# Editing a minibinder against a Kozakia baliensis DUF3574 protein

The target, a DUF3574 domain-containing protein from Kozakia baliensis: MRSFFFIALCFLAACTSSSPHDICLAYGTHADRQIQMLFGLSRPDGTPVTEKEWQDFLAEVVTPLFPNGFSVINASGQWQDRMSHRVTHEDSRLLWIATPENRDLGHRVAIIRDAYKARFQQQSVGLLIQAGCEAF

The starting binder, 76 residues long: DEDKTLREKVLKIAFKVSKSSSSDSDREALIYLLKKLKEIDPEYFEILKDILYSRLRRMRDSDNSDFEDRFKSILD

Folding the sequences together gives this model.
């Protein structure tokens, strides 16, 4: 009876000791910051942000701030208005950056979001920030 | 607000100046606005200037060395 009690206590201690840093080490990776930004491709006047305009934005603004690389995913947003039940669609681009944490990330992201809003008259750029692990 | 408007103006003109077709008046406006930005948001300014400086160096084969020298004066 005492031996089973000690075994159970050891299991409880093991379950409570996991940390995000320990998870990264278990996979042979390093702690990072996962940054996702969502860019709408419709201007207020209904005209699209073209592929050329999008590629120019990446080269002129995004690449200088994140020269080690990023991924771009074609996406679309869909939601239903709660009052009218109308379904809304918008084509978009998801920019995905995995990078080590540093003090400049907030300002680098702010410049990208501000530049897009100014260039294409957007009201917002979506932003998701997550802790993660990386190996490149 | 007024700081958002300044950042927006800086970014719009920065796009123009980073093209080889920019006017001298656009270049002067950018320098003026960057000095204002440095006063209100020095960390934002430092990062933006590094982008712009990197672009100007890639354009070094063009006839913009005078603007690059004046831009460097903001860095000091």
């Amino acid at each position: 009876m005492r031996s089973f009690f000690f075994i159970a206590l050891c299991f409880l201690a093991a379950c409570t000791s996991s940390s995000p840093h320990d998870i990264c080490l278990a996979y042979g990776t390093h702690a990072d910051r996962q940054i996702q930004m969502l860019f709408g491709l419709s201007r207020p006047d209904g005209t699209p942000v073209t592929e050329k305009e999008w590629q120019d934005f990446l080269a002129e603004v995004v690449t200088p701030l994140f020269p080690n690389g990023f991924s771009v995913i074609n996406a679309s947003g869909q939601w239903q208005d709660r009052m009218s039940h109308r379904v809304t669609h918008e084509d978009s681009r998801l920019l995905w950056i995995a990078t080590p944490e540093n003090r400049d990330l907030g300002h680098r992201v702010a410049i990208i979001r501000d530049a897009y809003k100014a260039r294409f008259q957007q009201q917002s750029v979506g932003l998701l920030i997550q802790a993660g692990c990386e190996a490149f | 607000d007024e700081d958002k408007t300044l950042r927006e103006k800086v970014l719009k003109i920065a796009f123009k100046v980073s093209k080889s077709s920019s006017s001298d008046s656009d270049r002067e406006a950018l320098i003026y606005l960057l000095k204002k930005l440095k006063e209100i948001d020095p960390e934002y300014f430092e990062i933006l200037k590094d982008i712009l400086y990197s672009r100007l160096r890639r354009m070094r084969d063009s006839d913009n060395s005078d603007f690059e020298d004046r831009f460097k004066s903001i860095l000091d």

The site lies on the target's helices, where nonpolar V61, P64, L65, A110, I111, A115 and A118 sit among H107 and the charged E60, D104, R108, D114 and R119. The binder meets it mainly with helices 1 and 3.

All structures here are computed, and each edit's effect is inferred from how the predicted interface scores, with nothing measured. Each round edits the best design so far, called the current lead.

1. Problem: On binder helix 3, E43 forms a salt bridge with target R103 and touches H107, while Y44 lies against target H107, A110 and I111 and hydrogen-bonds to D114. What does E43Y+Y44L do? Solution: It scores below the starting design, which stays. No reliable pose emerges. Leucine lacks tyrosine's ring and hydroxyl, a plausible cost, but either edit could be responsible.

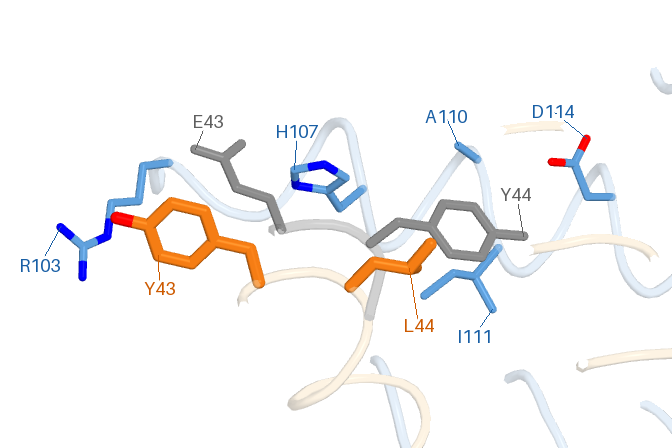
E43Y and Y44L near target R103, H107, A110, I111 and D114, with old side chains gray, new ones orange and target residues blue. Dashes in these pictures mark polar contacts in a single prediction; the text counts only contacts that most of the models share.

2. Problem: F15, on binder helix 1, only grazes target E60 and R119. How does F15H fare? Solution: The variant scores far above the start and becomes the current lead. H15 rests against target R119, and contacts shift along the helix: binder R7 gains a salt bridge to target D114, while binder K12 eases off target A118. A smaller, polar ring probably suits these charged neighbours better than phenylalanine does.

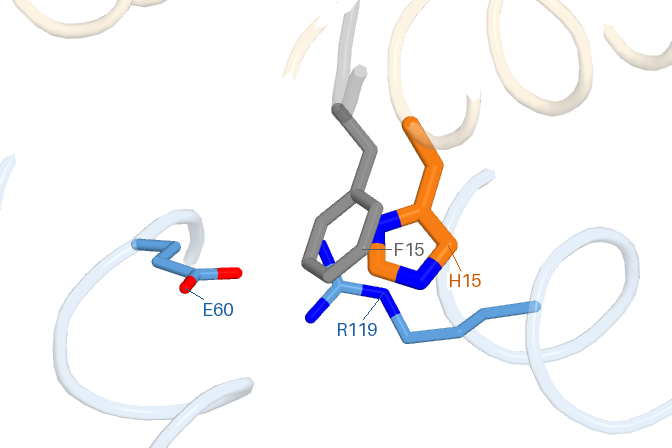
F15H beside target E60 and R119.

3. Problem: Binder E8, on helix 1, pairs with target K117 but sits near the similarly charged D114, and binder H15 touches target R119. What happens with E8A+H15M? Solution: This pair scores far below the current lead and is dropped. A8 has no lasting contact, although M15 still reaches target R119. Losing the polar ring, the salt bridge or both may matter, but this round cannot separate them.

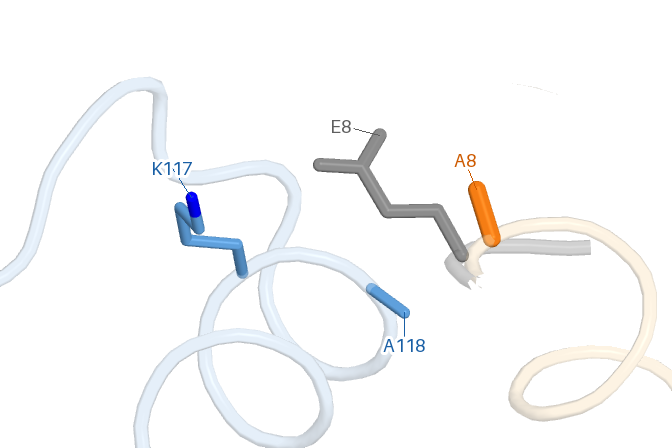
E8A with target K117 and A118.

4. Problem: K12 on binder helix 1 brushes target A118, and I51 on helix 3 sits against target P64 and L65. What comes of K12L+I51V? Solution: It scores above the current lead, and both edits carry forward. L12 settles onto target A118, V51 keeps target L65, and binder I47 and D50 gain contacts with target R108, the latter a salt bridge. Leucine plausibly suits the nonpolar alanine, and valine may let helix 3 seat differently, though neither edit is tested alone.

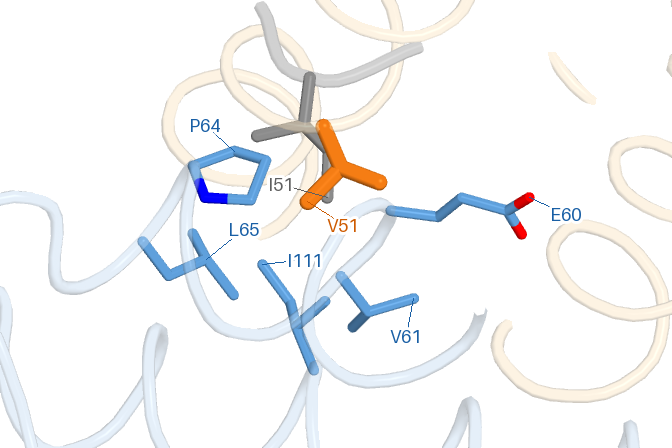
I51V among target E60, V61, P64, L65 and I111.

5. Problem: Binder L12 touches target A118, binder E43 touches target H107, and I47 on helix 3 nestles among target D104, H107, R108 and I111. Where does L12R+E43Y+I47D land? Solution: It scores far below the current lead. R12 hardly reaches target A118, Y43 keeps target H107, and D47 loses target I111 while putting a negative charge beside D104. Charging two nonpolar contacts is a likely cause, with each edit's share unknown.

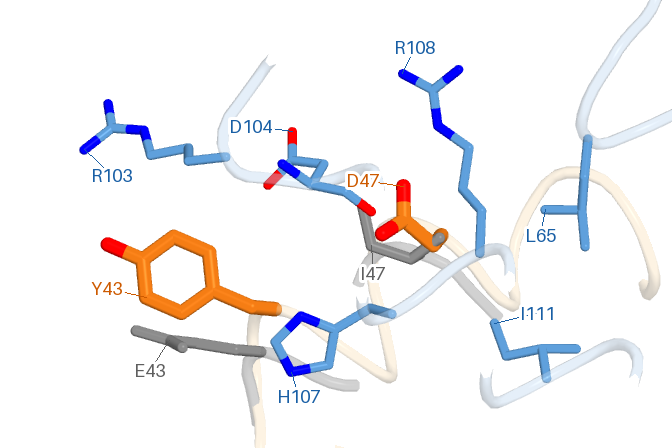
I47D and E43Y with target L65, R103, D104, H107, R108 and I111.

6. Problem: S54, on binder helix 3, leans on target P64. What does S54V change? Solution: The design scores about level with the current lead, so serine stays. V54 keeps that contact and binder V51 gains one with target V61, but the extra nonpolar surface seems to add little.

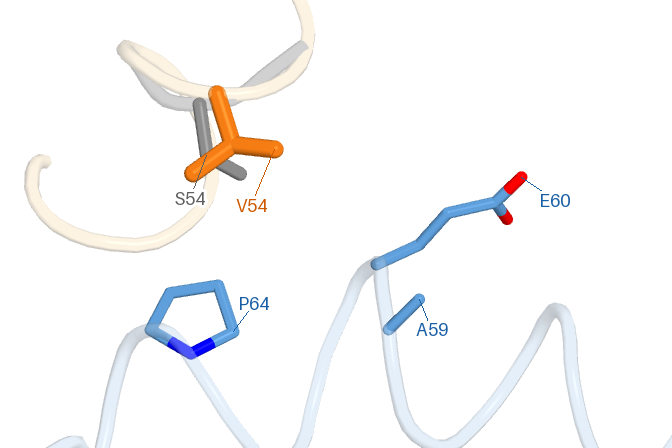
S54V near target A59, E60 and P64.

7. Problem: Binder S65, on helix 4, has no consistent contact with the target. How does S65K compare? Solution: The score is essentially unchanged, and the edit is not kept. Lysine finds no partner either, which probably explains why the added charge matters so little.

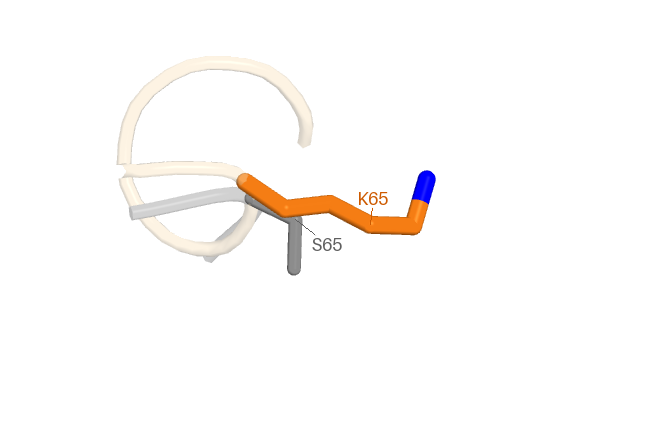
S65K, with no target residue near enough to draw.

8. Problem: L11 on binder helix 1 lies against target D114 and A115, while binder N64, in a loop, has no regular partner. What follows from L11A+N64D? Solution: The pair scores below the current lead. A11 retains only target A115, D64 stays unengaged, and helix 3 loses contacts with target R108 and P64. The shortened side chain at 11 looks the likelier cause.

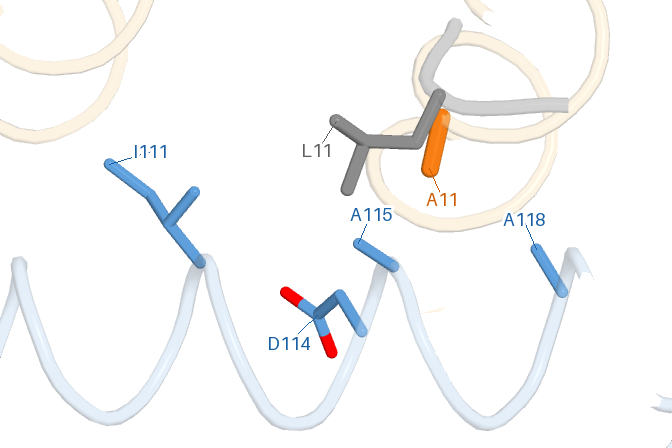
L11A with target I111, D114, A115 and A118.

9. Problem: Binder L11 touches target D114 and A115, whereas binder D24 on helix 2 and S73 on helix 4 make no persistent contact. What about L11A+D24N+S73E? Solution: This also scores below the current lead. A11 only skims the target, N24 and E73 gain no partners, and binder L12 slips off target A118. The contacts with target R108 vanish again, pointing toward the shared edit.

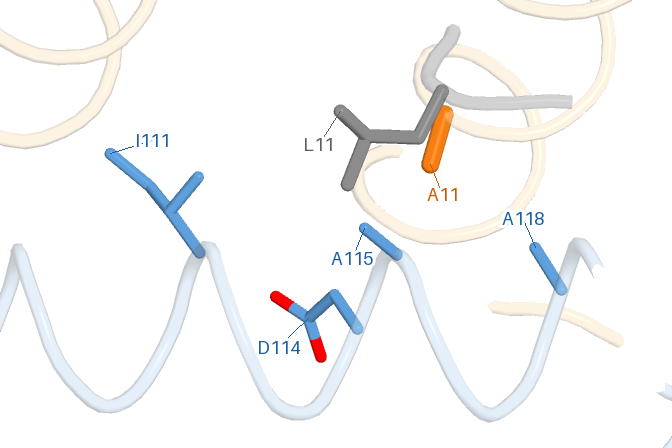
L11A beside target I111, D114, A115 and A118.

10. Problem: Binder E8 touches target D114 and pairs with K117, and L48 on helix 3 rests on target I111. What is the effect of E8D+L48M? Solution: The result scores far below the current lead, and the binder cannot be placed with confidence. Both edits preserve chemical class, so reach or shape may matter, but there are no dependable contacts to explain the drop.

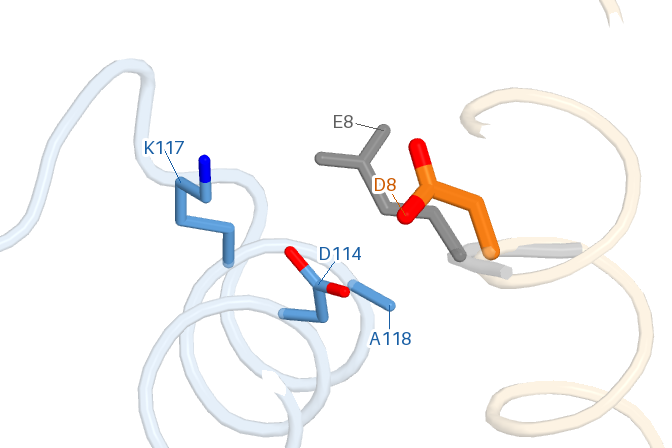
E8D near target D114, K117 and A118.

11. Problem: Binder L11 spans target D114 and A115. What does L11A do alone? Solution: By itself, it scores below the current lead. A11 keeps only target A115, and binder I47 and D50 both release target R108. This edit is thus enough to produce the kind of loss seen in rounds 8 and 9. Leucine's bulk may help position helix 3 as well as cover its own patch.

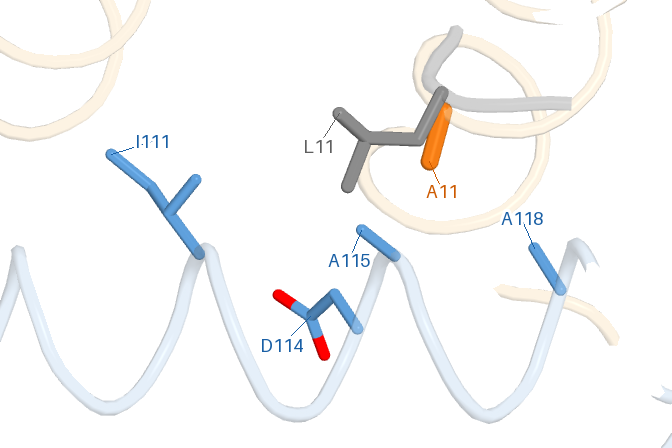
L11A among target I111, D114, A115 and A118.

12. Problem: Binder E8 meets target D114 and K117, binder Y44 contacts target H107, A110, I111 and D114, and binder L48 shares I111. How does E8D+Y44T+L48A turn out? Solution: It scores far below the current lead and yields no trustworthy pose. Shrinking both side chains over target I111 probably removes important packing, although E8D may contribute too.

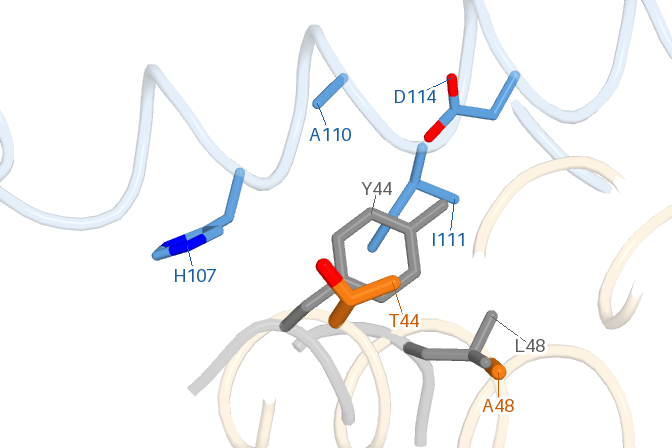
Y44T and L48A, laid onto the earlier design's pose, with target H107, A110, I111 and D114.

13. Problem: Along binder helix 3, Y44 hydrogen-bonds to target D114, S54 touches target P64, and R55 pairs with target E60 close to the positive R119. What results from Y44F+S54A+R55G? Solution: Together they score far below the current lead. F44 keeps target H107 and I111 but loses A110 and the hydrogen bond, A54 scarcely meets target P64, and G55 has no stable contact. The missing hydroxyl, the lost salt bridge and glycine's tendency to loosen helices could each play a part.

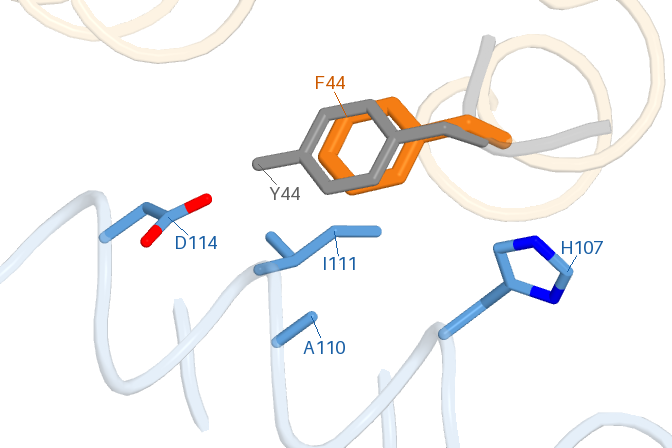
Y44F with target H107, A110, I111 and D114.

14. Problem: Binder R7 touches target D114, binder Y44 covers the patch around target I111, and binder D50 forms a salt bridge with target R108. How does R7L+Y44Q+D50S perform? Solution: Its score falls far below the current lead's, and the pose is uncertain. Glutamine can hydrogen-bond but offers no aromatic face. That fits the other losses involving position 44, though all include further edits.

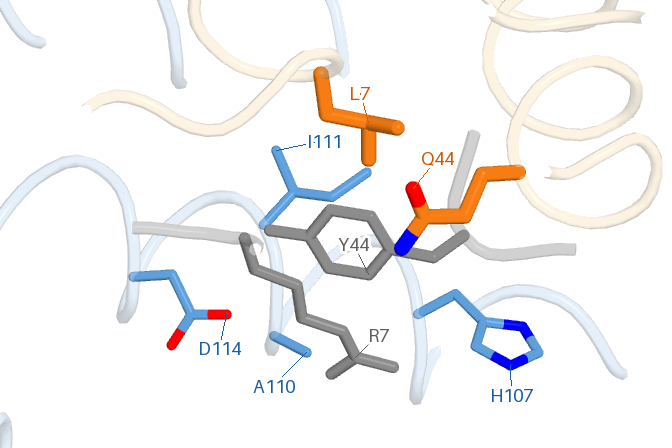
Y44Q and R7L near target H107, A110, I111 and D114.

15. Problem: R58, on binder helix 3, forms a salt bridge with target E60. What does R58K do? Solution: It scores on a par with the current lead, and arginine stays. Lysine makes the same bridge, suggesting that either positive side chain serves here.

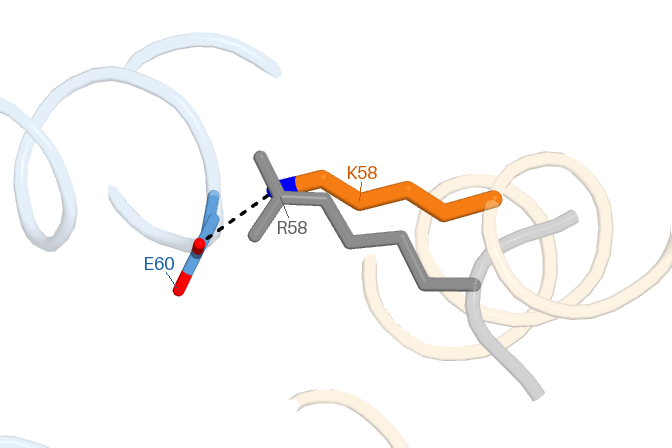
R58K beside target E60.

16. Problem: On binder helix 1, D3 has no lasting contact and E8 pairs with target K117 beside the acidic D114. Binder S54 touches target P64. What happens with D3I+E8G+S54V? Solution: The trio scores above the current lead and replaces it. I3 has no regular partner, G8 just brushes target A118, V54 stays on target P64, and binder V51 gains target V61. Since S54V alone changes little, relief of repulsion from target D114 is a plausible reason, despite the lost salt bridge. Still, E8A also removes that charge in a losing pair, and a role for D3I cannot be excluded.

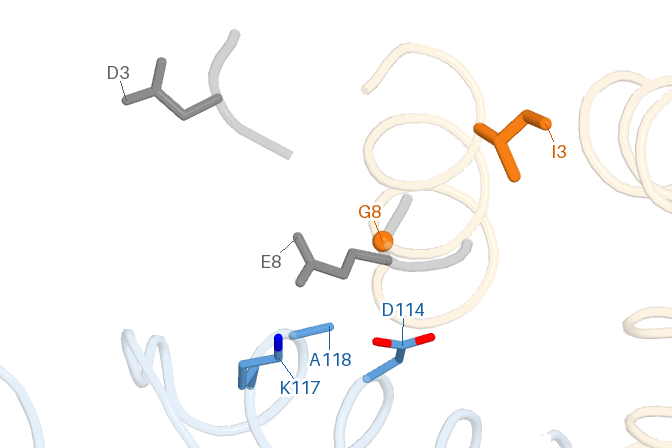
E8G and D3I with target D114, K117 and A118.

The best design carries D3I+E8G+K12L+F15H+I51V+S54V and scores far above the start, with a confidently predicted interface. Its sequence: DEIKTLRGKVLLIAHKVSKSSSSDSDREALIYLLKKLKEIDPEYFEILKDVLYVRLRRMRDSDNSDFEDRFKSILD

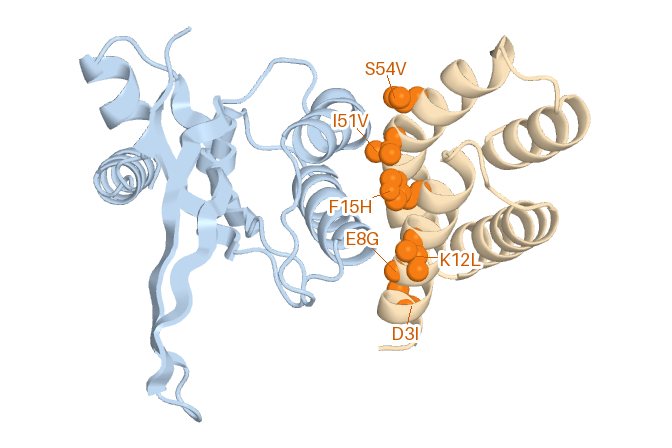
The final complex, with the target pale blue, the binder pale orange and side chains that differ from the start as orange spheres.

What does this target want from a binder? On helix 1, the predictions favor histidine at 15 against target R119, the one gain traced to a single edit. They also favor leucine at 11 over target D114 and A115, and probably leucine at 12 on target A118.

On helix 3, they favor tyrosine at 44, with its ring on target H107, A110 and I111 and a hydrogen bond to D114, flanked by nonpolar binder I47 and L48. The evidence for these three comes from combined edits. In the best design, valines at 51 and 54 cover target V61, P64 and L65, though serine does about as well at 54. Opposite charges complete the interface, with binder D50 facing target R108 and arginine or lysine at 58 facing target E60.

The predictions disfavor trimming binder L11 to alanine, along with combinations that replace Y44 or L48, put charges at 12 and 47, or place aspartate at 8. An added charge away from the interface, at binder position 65, makes little predicted difference.